The starting design was a 125-residue nanobody directed at a sugar phosphate isomerase/epimerase from Corynebacterium.

Target sequence, possibly a single domain: MNIILSGTFTTRQDFFTLLGRAVWGVERSAPTNLDGMVDLIRESGLSSITVTGSWQVDTLDSERIEEVCDDLDVALKLNF

Starting nanobody: QVQLVESGGGSVQAGGSLRLSCVASGDTSSILRMGWFRQAPGKEREGVAALFVKTGSTYYADSVKGRFTVSLDNAKNTVYLQMNSLKPEDTALYYCAAYRVNVVSPDSYGPYDYWGQGTQVTVSA

Structure prediction before any mutation:
């Protein structure tokens, strides 16, 4: 299952919020930390996430998001 | 397109059970999540239960936890809602919904792209 997130991402919470909206919908609160992102991926069975638009999340948070995806075998494509 | 058809609604006395079915047809290969919503007269539609198709993970509203069970038969593209210990407050029109997500943006609307026609459940005291 691949999802595409479109927008401008300046903080990791921007990413978590749109990811939560895409997967958990409006009836559940979006993730607020990396553990919540892990739960979301495991629950949904996502295999890839593609970000279009602008990825401006800082380097440290970007690396941690990439590490979570690598650990869970999720293909992550960021577009700068 | 995806089409959803609900069945199994009806009238029962409080404490009784009903099983709702929702058959999905059409292009079902990218459905991420299927679920059940309900709407009582004069109230807003509310989520009842949902299931992720790939993993089988489930989610329930607090008001139905322990009484309702959502399940999926992949071979038949059918999601079920087993409703036990029914209460008059469960009286509502029950809708099946399916969510296919390929592109999401801040302007995207709603988690559910496809809705069934609804099936009535009436629970008498």
């Amino acid at each position: 299952m691949n999802i595409i997130l479109s927008g401008t991402f300046t903080t990791r919470q921007d990413f978590f919020t749109l990811l939560g909206r895409a997967v958990w919908g409006v009836e559940r609160s979006a993730p607020t930390n990396l553990d919540g992102m892990v739960d979301l991926i495991r629950e949904s069975g996502l295999s890839s996430i593609t970000v279009t638009g602008s990825w401006q999340v800082d380097t440290l948070d970007s690396e941690r998001i990439e590490e979570v995806c690598d650990d869970l075998d999720v293909a992550l494509k960021l577009n700068f | 397109q995806v089409q959803l058809v609900e069945s199994g609604g009806g009238s029962v006395q409080a404490g009784g059970s009903l099983r709702l079915s929702c058959v999905a047809s059409g292009d079902t290969s990218s459905i991420l999540r299927m679920g059940w919503f309900r709407q009582a007269p004069g109230k807003e539609r509310e989520g009842v239960a949902a299931l992720f198709v790939k993993t089988g993970s489930t989610y329930y509203a607090d008001s139905v936890k322990g009484r309702f069970t959502v399940s999926l038969d992949n071979a038949k593209n059918t999601v079920y809602l087993q409703m036990n210990s029914l209460k008059p407050e469960d009286t509502a029109l029950y809708y099946c919904a399916a969510y296919r997500v390929n592109v999401v943006s801040p302007d995207s609307y709603g988690p559910y792209d496809y809705w069934g026609q609804g099936t009535q459940v009436t629970v008498s005291a």

All structures and outcomes here are model predictions, untested by experiment. Residues are numbered sequentially along each chain, not by an antibody scheme.

The nanobody's CDR3 loop ran along a target strand, with N102 and V104 forming backbone hydrogen bonds to target I4, and V104 also to S6. In CDR2, F52 lay against target V23, W24, E43 and S44, while T55 and S57 hydrogen-bonded to the backbone of E43. In CDR1, L32 rested on target M1 and V23, and R33 bonded to the V23 backbone. Each candidate was made from, and compared with, the best design so far, called the template.

## Candidate 1: T55→Q

The CDR2 change T55→Q greatly reduced predicted binding. Threonine had sat against target E43 and hydrogen-bonded to its backbone; with glutamine, the nanobody could not be placed reliably. Glutamine also forms hydrogen bonds, but its polar group may lie too far out for this close contact.

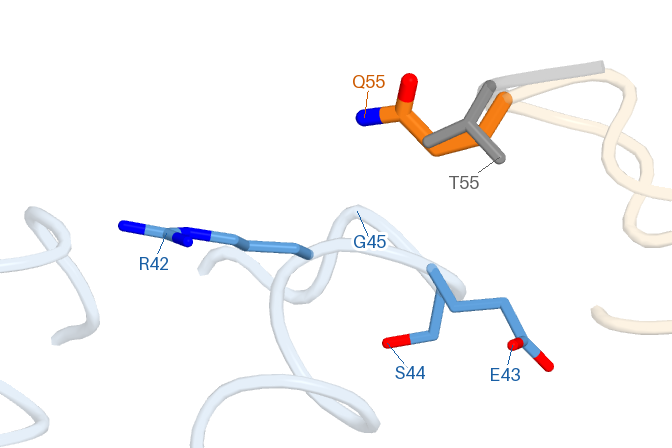
T55→Q, with the old side chain in gray, the new one in orange, and target R42 to G45 in blue. These views use one predicted model apiece and draw its polar contacts as dashes; only those that persist from model to model count as bonds in the text.

## Candidate 2: T58→A/N102→G

With T58→A/N102→G, the modelled interaction got stronger, and this candidate became the template. Position 58 in CDR2 had no stable target contact before or after. In CDR3, glycine kept the backbone hydrogen bond to target I4, and neighboring V101 gained a contact with target M1. Glycine's flexibility may have helped the loop settle, although neither change was tried alone.

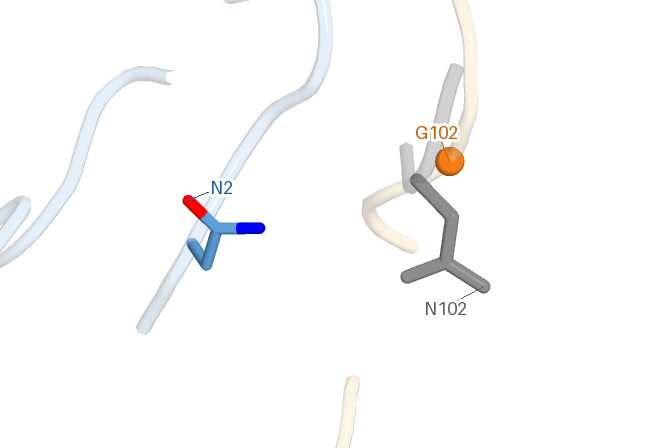
N102→G beside target N2.

## Candidate 3: R33→Y

R33→Y, in CDR1, produced a far poorer predicted binder. In the template, arginine bonded to the backbone of target V23 and formed a salt bridge with E27. Tyrosine has no positive charge to pair with that glutamate, which may be why no dependable complex emerged.

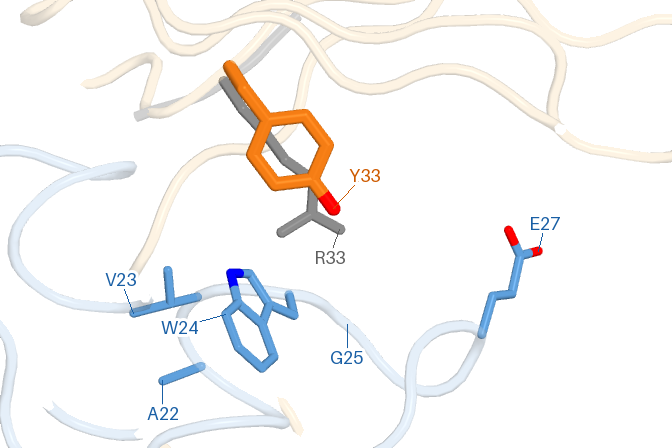
R33→Y with target A22 to G25 and E27.

## Candidate 4: Y59→I

The candidate carrying Y59→I scored far below the template. This CDR2 tyrosine had lain against target R28, and without it the nanobody's position was uncertain. An aromatic ring offers arginine a flat face that branched isoleucine probably could not replace.

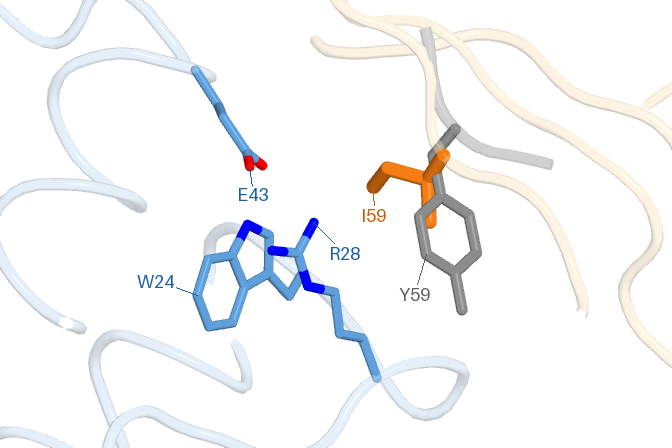
Y59→I near target W24, R28 and E43.

## Candidate 5: T55→L

T55→L made the nanobody much less likely to bind, by the model. Leucine's side chain cannot supply threonine's hydrogen bond to the backbone of target E43, and no clear binding mode was found. Together with the glutamine result, this suggested a need for a short, polar residue.

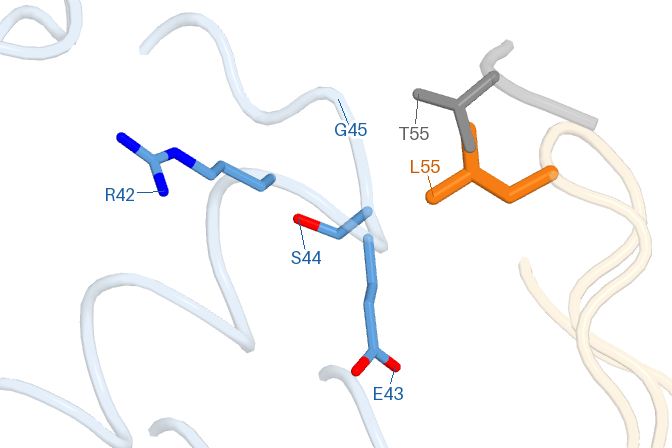
T55→L alongside target R42 to G45.

## Candidate 6: R33→Q/K54→G

Predicted binding was sharply reduced by R33→Q/K54→G. The pair removed the charge facing target E27 and the CDR2 side chain resting on target G45, leaving the complex poorly defined. Loss of the salt bridge would fit the R33→Y result, but the glycine may also have contributed.

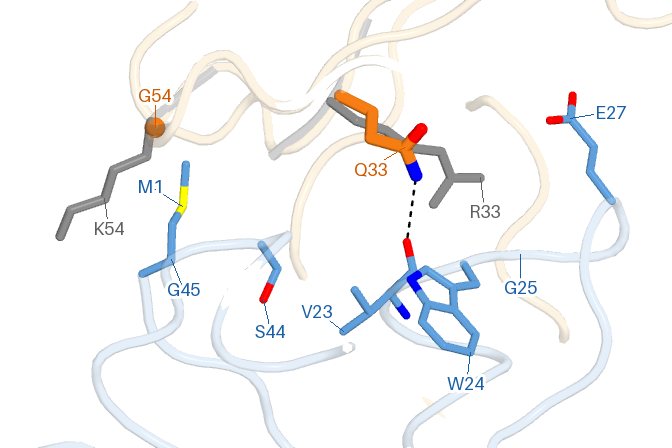
R33→Q/K54→G with target residues including V23, E27 and G45.

## Candidate 7: L32→V

The modelled interaction got weaker with L32→V in CDR1. Leucine had reached both M1 and V23 of the target, whereas the shorter valine reached only M1. Binder R33 gained a contact with target W24, and binder K54 a hydrogen bond to the backbone of target G45, but these apparently did not offset the lost hydrophobic coverage.

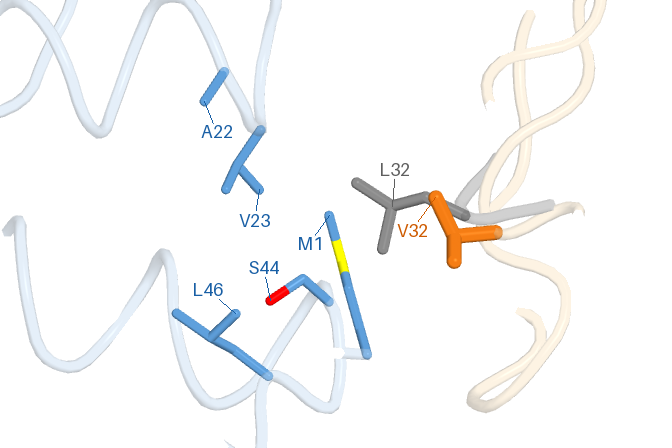
L32→V among target M1, A22, V23, S44 and L46.

## Candidate 8: L32→Y/S105→L/P106→L

Combining L32→Y/S105→L/P106→L gave a much poorer predicted binder. In the template, L32 covered target M1 and V23, while in CDR3, S105 touched target S6 and P106 met target L18 and R21. All three replacements were larger, so crowding was plausible, but the model offered no trustworthy arrangement and no single change could be blamed.

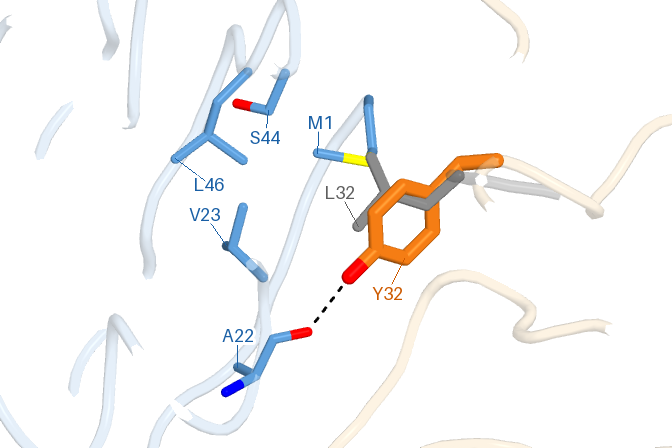
L32→Y among target M1, A22, V23, S44 and L46.

## Candidate 9: F52→N

After F52→N, the design scored far below the template. The phenylalanine ring had spanned target V23, W24, E43 and S44. Small, polar asparagine probably left much of that surface uncovered, and the nanobody no longer had a well-defined position.

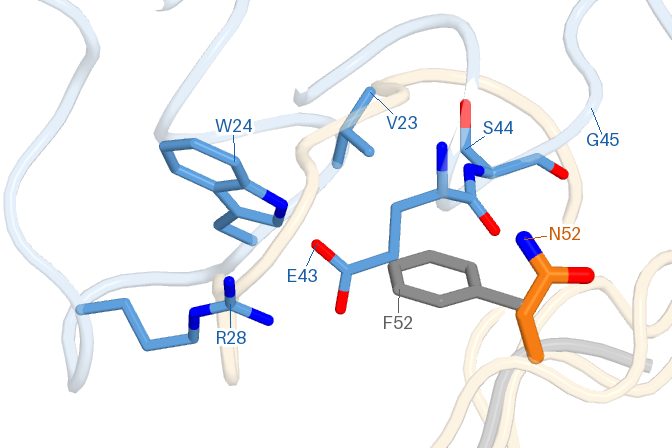
F52→N laid onto the template's pose, with target residues including V23, W24, E43 and S44.

## Candidate 10: V104→F

V104→F improved predicted binding and was carried forward. This CDR3 position kept its backbone hydrogen bonds to target I4 and S6 and its contact with A22, while exchanging target L18 for I3 and L5. The larger ring appeared to fit better into the hydrophobic space between the target's strand and helix.

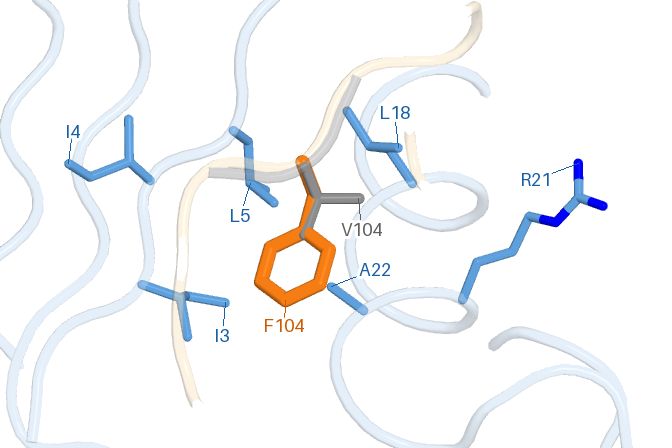
V104→F with target I3 to L5, L18, R21 and A22.

## Candidate 11: F52→M/Y59→D/S105→I

The modelled interaction got far weaker with F52→M/Y59→D/S105→I. The changes removed the rings lying on the target's V23 and W24 patch and on R28, and put a bulkier residue beside target S6. The resulting complex was too uncertain to interpret. Aspartate might in principle pair with arginine, but any such benefit did not rescue the combination.

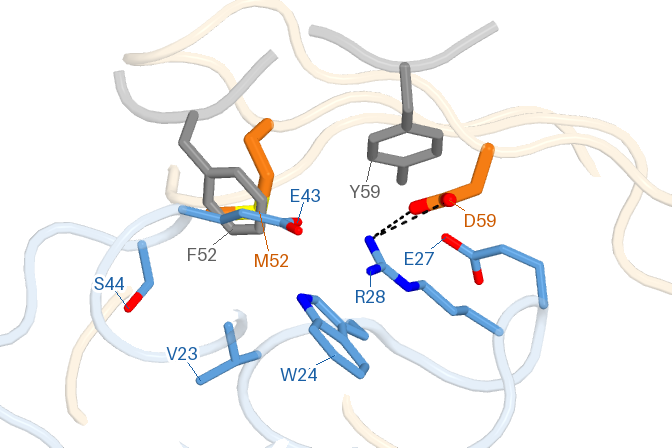
F52→M/Y59→D with target V23, W24, E27, R28, E43 and S44.

## Candidate 12: Y59→W/P106→Q/Y112→D

Y59→W/P106→Q/Y112→D yielded a better predicted binder, which became the template. Tryptophan kept the contact with target R28 and extended it to E27. Where proline had touched target L18, glutamine lay against G7, bonded to the T8 backbone and formed a backbone-to-backbone hydrogen bond with S6. Unlike proline, it has a backbone NH, which may have allowed the strand pairing to lengthen. CDR3 position 112 had no persistent contact in either design. The three contributions could not be separated.

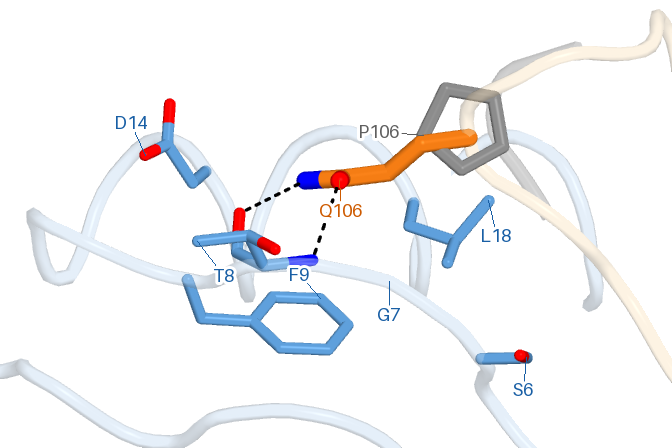
P106→Q with target S6 to F9, D14 and L18.

## Candidate 13: F52→L/G102→L/F104→W

By the model, F52→L/G102→L/F104→W left the nanobody far less likely to bind. No reliable placement was obtained. Leucine at 52 may have covered less of target V23 and W24, while added bulk at 102 and 104 may have disturbed pairing with target I4 and S6. Any of the three could have been responsible.

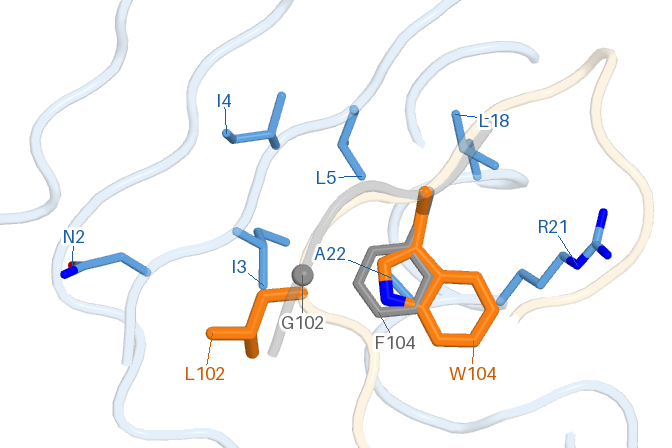
G102→L/F104→W with target N2 to L5, L18, R21 and A22.

## Candidate 14: Y99→F

The Y99→F candidate scored above the template and replaced it. This CDR3 tyrosine had bonded to the backbone of target A22 in the starting design, but by this stage it had no lasting target contact, and neither did phenylalanine. The contacts did not explain why removing the hydroxyl helped.

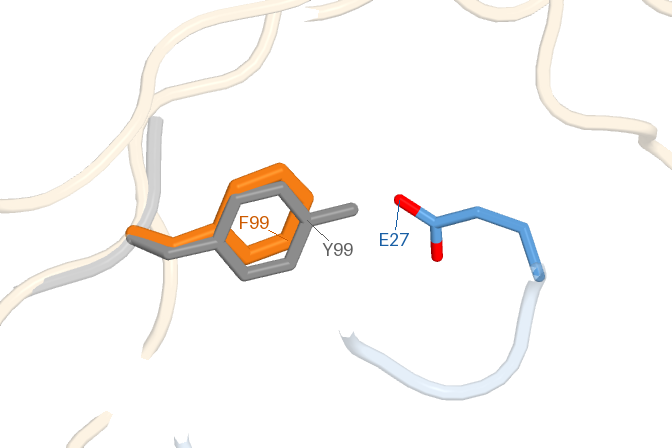
Y99→F with target E27.

## Candidate 15: F104→P

With F104→P, predicted binding was greatly reduced. Phenylalanine had contacted target I3 and A22 and paired through its backbone with I4 and S6; proline only grazed I4. Binder G102 also lost its bond to target I4, although binder K54 gained one to target G45. Lacking a backbone NH, proline probably broke the strand pairing.

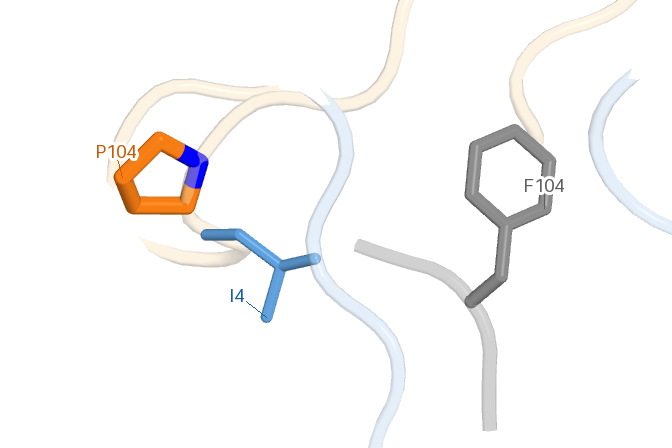
F104→P near target I4, with the old binder laid onto the new pose.

## Candidate 16: S108→V

S108→V left predicted binding essentially unchanged, and the template was retained. The CDR3 serine had only brushed target R21, and valine made no regular contact, consistent with a position at the rim of the interface.

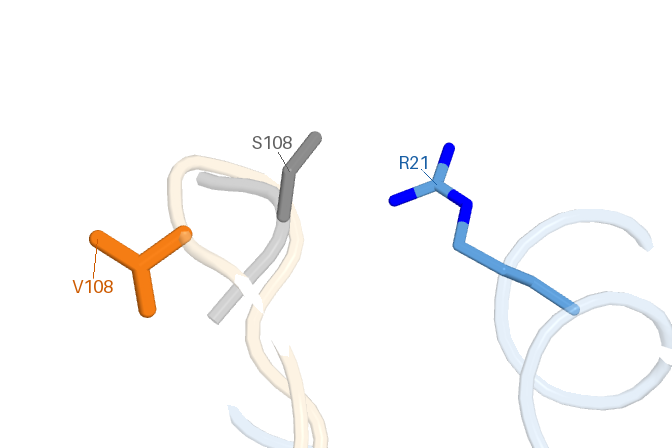
S108→V near target R21.

## Candidate 17: G102→Q

G102→Q made the modelled interaction much weaker. Glycine's backbone hydrogen bond to target I4 gave way to glancing contacts with I3 and I4, and a new bond from binder K54 to target G45 did not compensate. Asparagine had supported the I4 bond in the starting design, so glycine was not essential, but a longer side chain seemed to hinder close pairing.

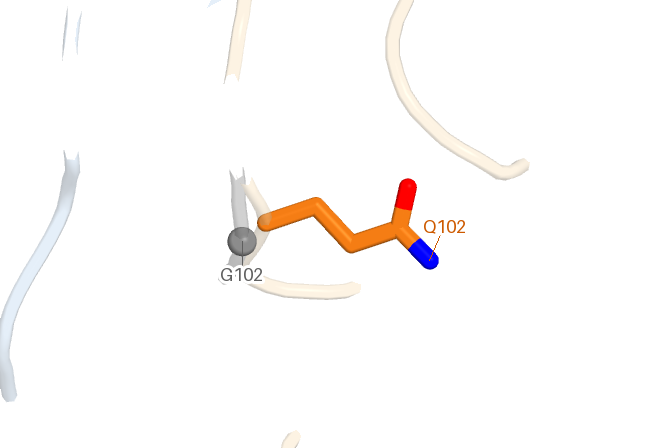
G102→Q, with no target residue close enough to be drawn.

## Candidate 18: I31→V

The candidate with I31→V scored about level with the template and was not adopted. Both side chains at this CDR1 position merely skimmed target M1, so shortening it by one carbon presumably mattered little.

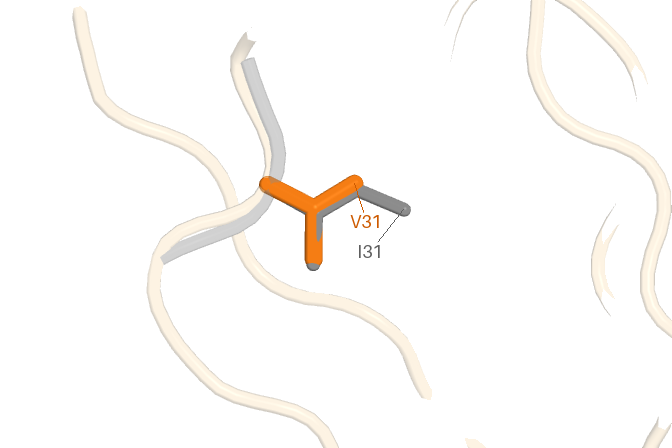
I31→V, with no target residue near enough to appear.

## The final design and what the target favors

Candidate 14 was the best overall, carrying T58→A/Y59→W/Y99→F/N102→G/V104→F/P106→Q/Y112→D. It was a far better predicted binder than the starting design, and its interface was modelled with confidence.

Final sequence: QVQLVESGGGSVQAGGSLRLSCVASGDTSSILRMGWFRQAPGKEREGVAALFVKTGSAWYADSVKGRFTVSLDNAKNTVYLQMNSLKPEDTALYYCAAFRVGVFSQDSYGPDDYWGQGTQVTVSA

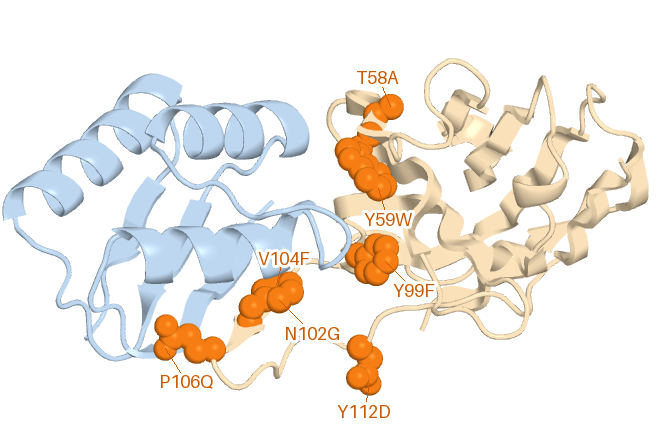
The final complex, with the target in pale blue, the binder in pale orange, and side chains that differ from the start as orange spheres.

The predictions favored a CDR3 that paired, backbone to backbone, with the target strand at I4 and S6. That meant a small residue at binder position 102 and phenylalanine at 104, against target I3 and A22. Glutamine at 106 extended the interface to target G7, T8 and F9, although both it and G102 were introduced alongside other changes. Binder F99 helped on its own, for no evident structural reason.

Elsewhere, the model preferred leucine at 32 to span target M1 and V23, arginine at 33 to meet target E27, and phenylalanine at 52 over target V23, W24, E43 and S44. It also favored the short, polar threonine at 55 for the backbone of target E43, and an aromatic residue at 59 against target R28. The predictions argued against proline at 104, long side chains at 55 or 102, a shorter one at 32, and loss of the charge at 33 or the rings at 52 and 59.